# A nanobody at the surface of an Oceanospirillum HPr domain

The starting design is a 119-residue nanobody that sits across helices and neighbouring loops of an HPr domain-containing protein from Oceanospirillum. All structures here are predicted, and each effect reflects a computed assessment of the interface rather than a measurement.

Target sequence: MLDFTVMVTNSKGFHLRPASQLLQLVSKLEATVTLRHPASGRKADCRNMMALMLMSSPKDTEFVIEVMAECEAHELAAKAQIIKLFDNGFNEHS

Starting nanobody: EVQLVESGGGLVQPGRSLTLSCAASGFTVSSNVMGWYRQAPGKQRELVAAIEDGETGYADSVKGRFTISRDNAKNSIYLQMNSLRPEDTALYYCARLRKAGGRGGADVWGQGTQVTVSS

In silico complex, binder last:
């Protein structure tokens, strides 16, 4: 298992469209991915759209991503793709 | 004054369809995340469908059977419920979802409309 921090950087925040994009990305991965909000303790399986919607959050929210896969190589590949999605602000202009 | 008013609930037979309506006042549905929750007897309220900016999402238990939609001119949202099952029996609530740092959930609720699926 691998965990790492990501930040919501797009101006509209983590909302339904970013949740859908994260779900679509994770559906292509051979990994279990959990989105956790450390301040509240709330978490969501990234394959569960309704759970992700309940994680809706404004810009500058910090999340922890937890990845579990068959091997470390798969975990590192998942991390790289997820970080890129968050760093690109879910392809939404700021 | 912010308000949500649901309608369209009733008693239906298994396999039938029903459409729920929710009229909003005091804010615009198009600028917000809107959703439908349901609460079966003895269970916690659960989010089953949500809509924002034309994007939709569904709980696995209703995906493919329920459709959420929005009419901006009427400032309303709807839930089309097809292939209804007895386990869909619940009080259905229209809600506005908040963005609260990963502590999502509704900040505005309607009073609910009862859906009963029974032969």

Numbering runs sequentially along each chain, without an antibody scheme. The nanobody's framework residue Leu47 rests on target Met50 and Leu54. In CDR2, Glu52 lies against target Leu16 and hydrogen-bonds to its backbone, Asp53 forms a salt bridge with target Lys12, and Glu55 leans on target Leu16 and Arg17. CDR3 attaches through its main chain, with hydrogen bonds from Gly102 to target Arg42 and Ser56, and from Gly104 to target Leu54.

All changes are in the nanobody. Each design is compared with the reference, meaning the best design up to that point.

## CDR2 and CDR3 across the target's helices and loops

The change p.Ala50Val, in CDR2, is predicted to be damaging, so the starting design remains the reference. Ala50 just reaches target Leu16, Met50 and Met53, and with valine the nanobody has no reliable placement. These hydrophobic neighbours should suit valine chemically, so the trouble may be a lack of room for its branched side chain.

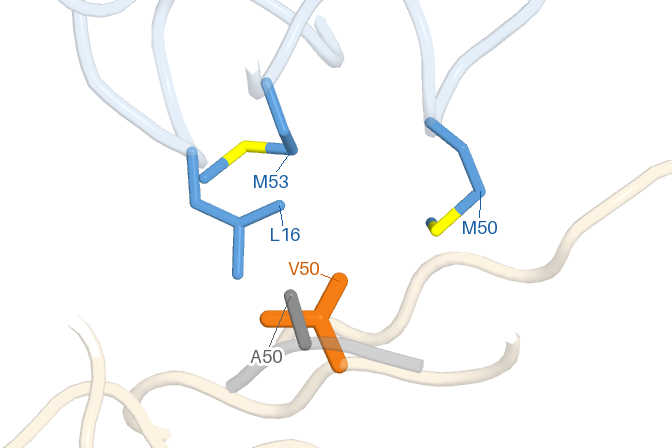
The p.Ala50Val site beside target Leu16, Met50 and Met53, with the old side chain gray, the new one orange and target residues blue. Here and below, any dashes link polar atoms that lie close in one sampled model; the description keeps to bonds found in a majority of the models.

With p.Glu55Asp + p.Lys99Arg, the nanobody is expected to be a stronger binder, and both changes enter the reference. The shorter Asp55 keeps the CDR2 contacts with target Leu16 and Arg17. In CDR3, Lys99 only grazes target His15 and Ser56, whereas Arg99 makes a backbone hydrogen bond to Ser56, although it also brings its positive charge near target Lys12. The new bond may outweigh that repulsion, but neither change can be credited alone.

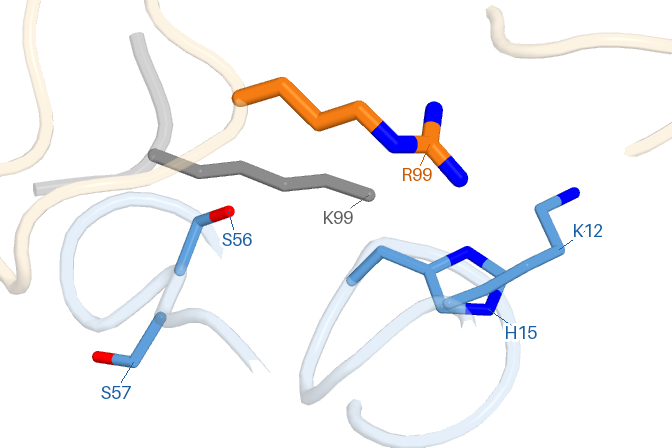
The p.Lys99Arg change with target Lys12, His15, Ser56 and Ser57.

The pair p.Asp55Lys + p.Gly102Glu is expected to hurt badly and is dropped. In the reference, binder Asp55 lies against target Arg17, and the backbone of binder Gly102 bonds to target Arg42. The variant yields no dependable complex. Lysine would put a positive charge beside an arginine, while glutamate would restrict a flexible stretch of CDR3, and either could be responsible.

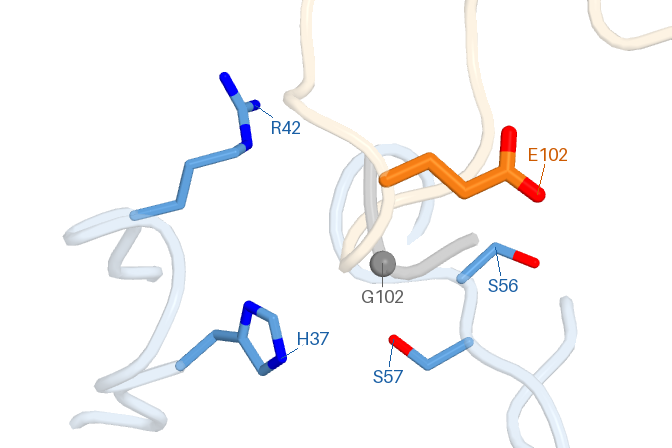
The p.Gly102Glu change with target His37, Arg42, Ser56 and Ser57.

Within CDR3, p.Gly102Leu + p.Arg103Ala is predicted to be damaging, leaving the reference as it is. It replaces both the glycine bonded to target Arg42 and an arginine that skims target Arg42, Leu54 and Ser56. The binding arrangement becomes uncertain. Because binder Arg103 makes so little contact, losing the glycine is a plausible cause, though the pair does not establish that.

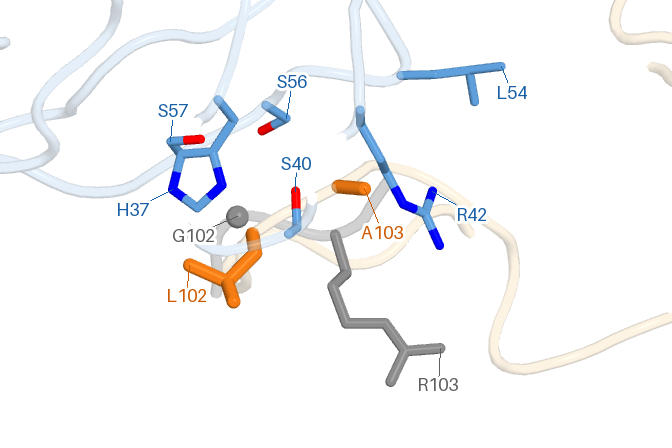
The p.Gly102Leu + p.Arg103Ala changes near target Arg42, Leu54 and Ser56.

The combination p.Tyr58Ile + p.Gly101His is predicted to be tolerated, with no real gain, and is not kept. In CDR2, Tyr58 brushes target Met49 and Met50, and isoleucine brushes only Met50. In CDR3, His101 turns a glancing contact with target Pro58 into packing and adds hydrogen bonds to target His37 and Thr61. Nearby, binder Ala100 bonds to the target Ser56 backbone, binder Arg103 meets target Ser40, and binder Arg99 no longer sits close to target Lys12. These apparently favourable contacts do not explain the neutral result.

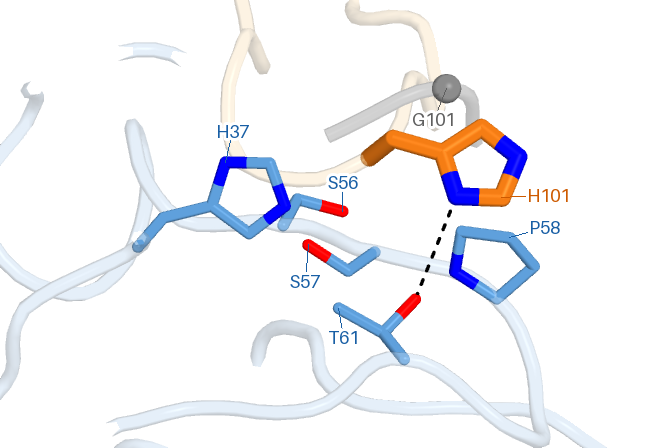
The p.Gly101His change with target His37, Pro58 and Thr61.

## Around the target's methionines

In CDR1, p.Val33Thr is expected to help and is carried forward. Threonine has much the same shape as valine, with a hydroxyl replacing a methyl, and both only graze target Met53. The differences appear in CDR3, where Arg99 settles against target Ser56 and Ser57 and Ala100 gains a main-chain hydrogen bond with Ser56. The benefit may therefore be indirect, arising from how CDR3 is seated.

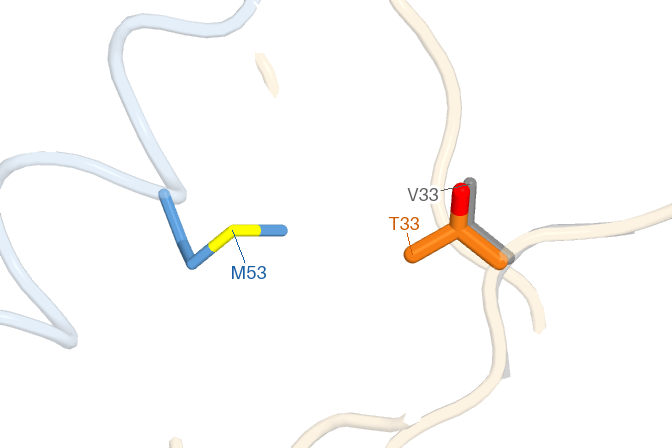
The p.Val33Thr change beside target Met53.

The design carrying p.Gly57Met + p.Leu97Ile is expected to be a much weaker binder and is set aside. In CDR2, Met57 fits against target Leu16 and Met49, which glycine hardly reaches, while Ile97 in CDR3 stays as marginal to target Met53 as leucine. However, binder Leu47 loses its packing with target Leu54, and binder Arg99 loses that with target His15 and Ser56. The added local contact seems to come at the cost of the wider fit, though either change could cause this.

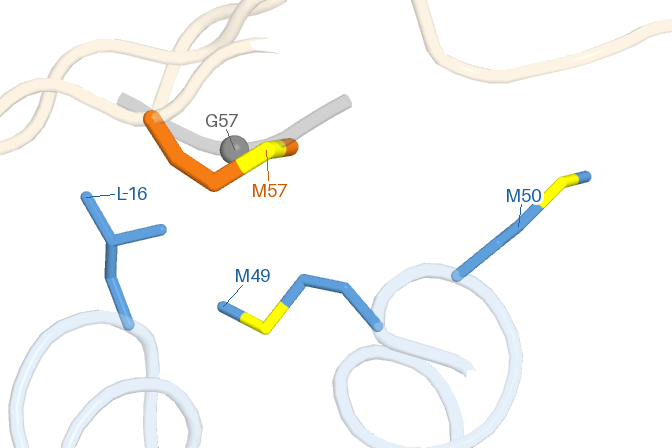
The p.Gly57Met change with target Leu16, Met49 and Met50.

Introducing p.Ala50Phe + p.Arg99Phe is predicted to be severely damaging, and the reference stands. No trustworthy arrangement emerges. A ring at binder position 50 would have to fit beside target Leu16, Met50 and Met53, where even valine fares poorly. At binder position 99, phenylalanine removes the like-charge pairing with target Lys12, but also the flexible, polar side chain lying along target His15, Ser56 and Ser57. Both changes may contribute.

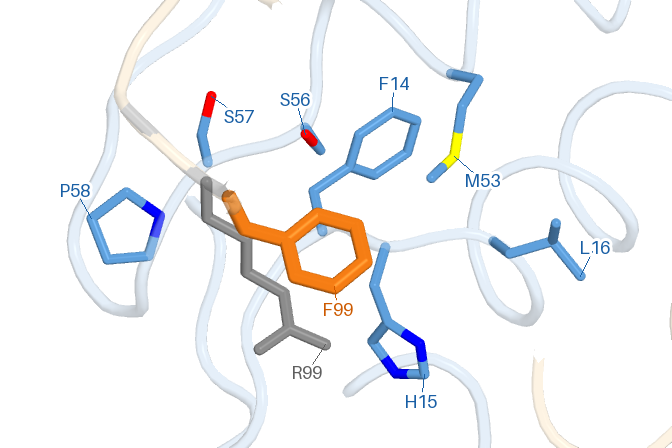
The p.Arg99Phe change amid target residues including His15, Ser56 and Ser57.

The CDR2 change p.Ala59Ser is expected to make little difference and is not retained. Alanine and serine alike make only faint contact with target Met50, suggesting that a small side chain at this edge matters little, with or without a hydroxyl.

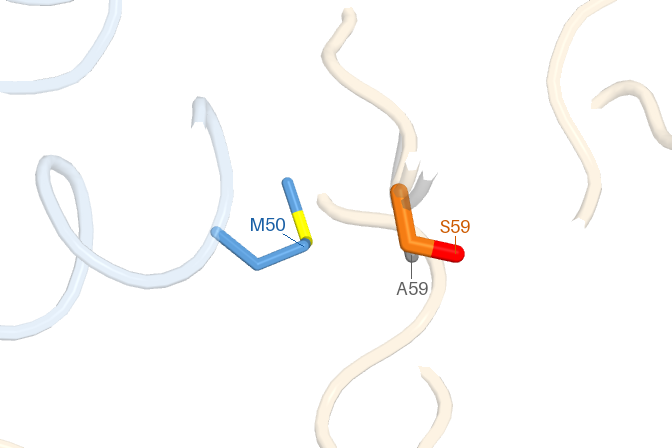
The p.Ala59Ser change beside target Met50.

Together, p.Ala50Phe + p.Gly101Gln are expected to hurt greatly, so neither is kept. In the reference, binder Ala50 borders target Leu16, Met50 and Met53, and the backbone of binder Gly101 bonds to target His37. The variant cannot be placed with confidence. Histidine at 101 is accommodated in an earlier design, whereas every design enlarging residue 50 suffers. Crowding at 50 is thus the likelier explanation, although glutamine is not tested alone.

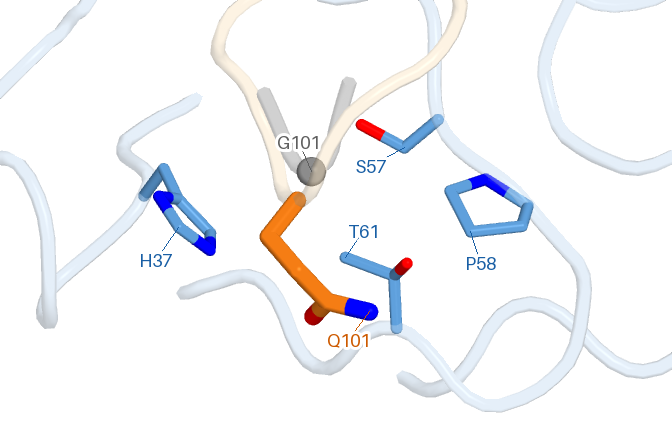
The p.Gly101Gln change with target His37, Ser57, Pro58 and Thr61.

## CDR3 and the stretch from target Met49 to Ser57

In CDR3, p.Gly104Tyr is predicted to be advantageous and joins the reference. Glycine offers a main-chain hydrogen bond to target Leu54. Tyrosine instead lies against target His15, Met53 and Ser56, bonds to the target Leu16 backbone, and uses its own backbone to bond to Ser56. Binder Leu47 and Ala50 close onto target Met53, and binder Gly102 gains a bond to Ser56. In exchange, Leu47 gives up target Leu54, and binder Glu52 loses its His15 packing and Leu16 bond. The ring probably covers enough additional surface to repay those losses.

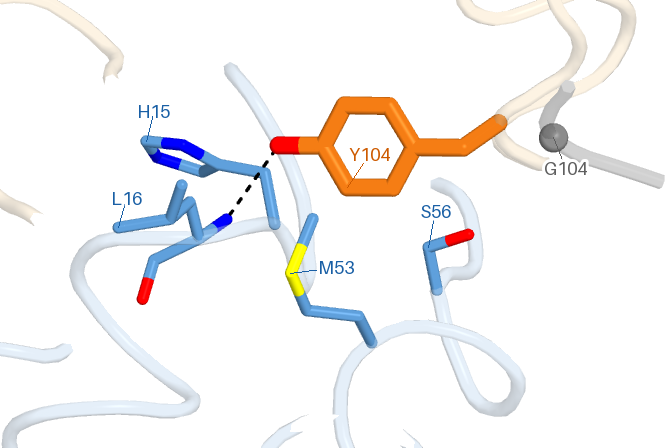
The p.Gly104Tyr change with target His15, Leu16, Met53 and Ser56, the old binder superimposed on the new pose.

Back in CDR2, p.Tyr58Leu is predicted to be tolerated but no better, so tyrosine stays. Either side chain only skims target Met49 and Met50. Along with the earlier isoleucine design, this suggests that the interface depends little on a ring here.

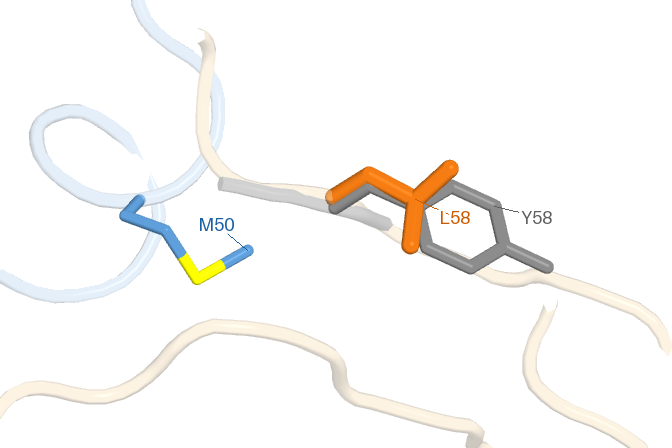
The p.Tyr58Leu change beside target Met50.

A far weaker binder is expected from p.Gly102Val, which is discarded. In this reference, the Gly102 backbone hydrogen-bonds to target Ser56 and Ser57, whereas valine merely brushes those serines and target Arg42. The losses spread along CDR3: Arg99 comes off target Lys12, Arg103 comes off target Arg42, and Tyr104 loses its backbone bond to target Ser56. Glycine probably permits a turn or close approach that larger residues cannot, which also fits the glutamate and leucine designs.

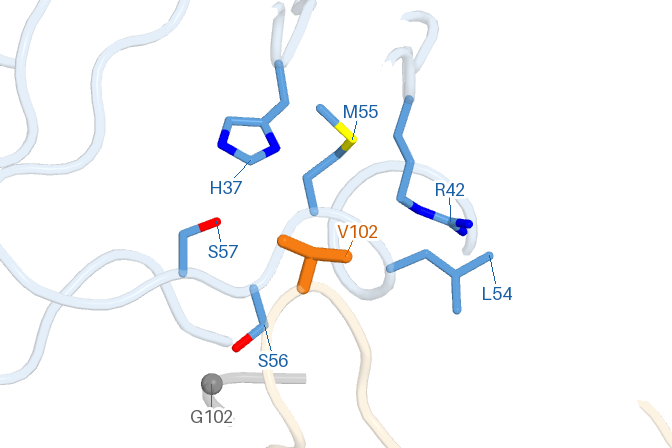
The p.Gly102Val change near target Arg42, Ser56 and Ser57, the old binder superimposed on the new pose.

The CDR3 pair p.Leu97Phe + p.Ala100Ser is expected to help, and this design becomes the reference. Where leucine scarcely reaches target Met53, Phe97 presses against both Met53 and Leu54. Neither alanine nor serine at binder position 100 holds a steady target contact. Binder Leu47 regains target Leu54, and binder Glu52 recovers its His15 packing and Leu16 bond. Meanwhile, binder Arg99 stops packing against target Lys12 and His15, and binder Gly102 loses its Ser56 bond. An aromatic ring on a hydrophobic patch is an appealing explanation, but serine could also influence the loop.

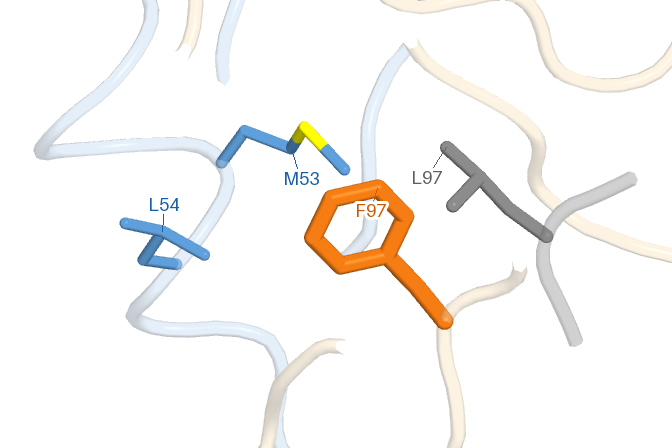
The p.Leu97Phe change with target Met53 and Leu54.

The change p.Tyr104Asn is predicted to be highly damaging, and tyrosine is retained. Its ring now rests on target Met53, Leu54 and Ser56, while asparagine finds no lasting partner. Binder Leu47 also loses target Leu54, binder Ala50 loses target Met53, and binder Arg99 loses a hydrogen bond to the target Lys12 backbone. Like glycine, the small polar amide presumably cannot cover this surface as tyrosine does.

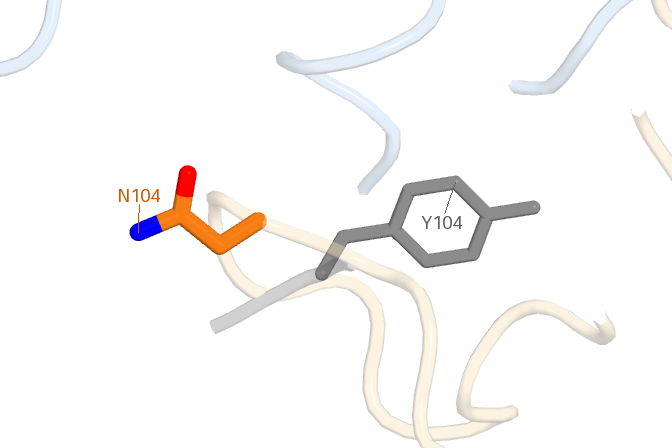
The p.Tyr104Asn change, the old binder superimposed on the new pose, with no target residue near enough to draw.

## CDR2 at target His15 and Leu16

With p.Glu52Trp, the nanobody is expected to be a much weaker binder, so glutamate stays. Glu52 lies against target His15 and Leu16, hydrogen-bonding to the histidine and to the leucine's backbone. With tryptophan, no convincing complex is predicted. A carboxylate is a good acceptor for a backbone NH, and the bulky indole cannot take that role and may also crowd the site.

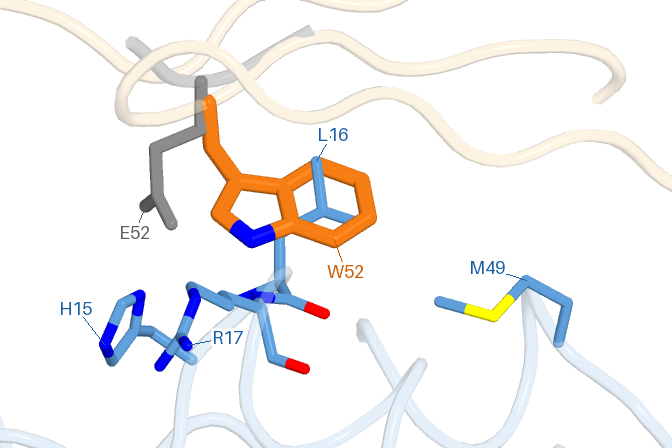
The p.Glu52Trp change with target His15, Leu16, Arg17 and Met49, the variant superimposed on the earlier design's pose.

## The whole interface

The best design carries p.Val33Thr + p.Glu55Asp + p.Leu97Phe + p.Lys99Arg + p.Ala100Ser + p.Gly104Tyr. It is expected to be a far stronger binder than the starting nanobody, and its interface is predicted with confidence.

Final nanobody: EVQLVESGGGLVQPGRSLTLSCAASGFTVSSNTMGWYRQAPGKQRELVAAIEDGDTGYADSVKGRFTISRDNAKNSIYLQMNSLRPEDTALYYCARFRRSGGRYGADVWGQGTQVTVSS

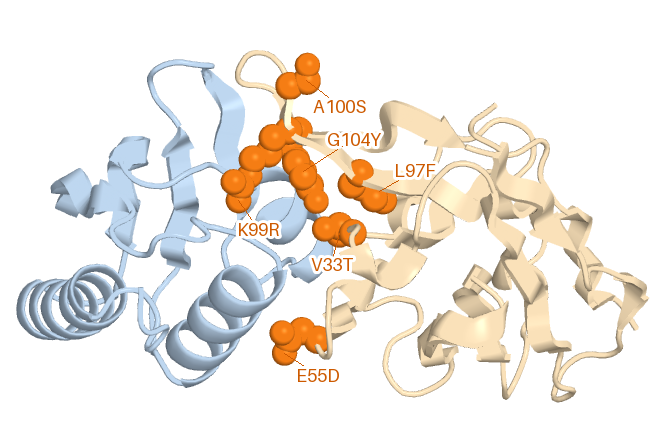
The whole final complex, with the target pale blue, the binder pale orange and side chains that differ from the start shown as orange spheres.

The predictions favour a binder that covers target Met50, Met53 and Leu54 with hydrophobic side chains. Here that means Leu47, a small Ala50, and aromatic rings at 97 and 104, with the most direct evidence for Tyr104. Around this patch they favour polar partners. Binder Glu52 bonds to target His15 and the Leu16 backbone, and acidic Asp55 sits against target Arg17. Binder Arg99 bonds to target Ser56 and to the backbones of target Lys12, Phe14 and Ser57. Threonine at 33 and glycine at 102 appear to support the seating of CDR3, while binder positions 58 and 59 accept the substitutions tried.

The predictions argue against enlarging binder Ala50, replacing Gly102, putting a bulky ring in place of Glu52, or trading Tyr104 for a small polar residue. Lysine at 55, methionine at 57, isoleucine at 97 and phenylalanine at 99 also deserve caution, although each appears only alongside another change.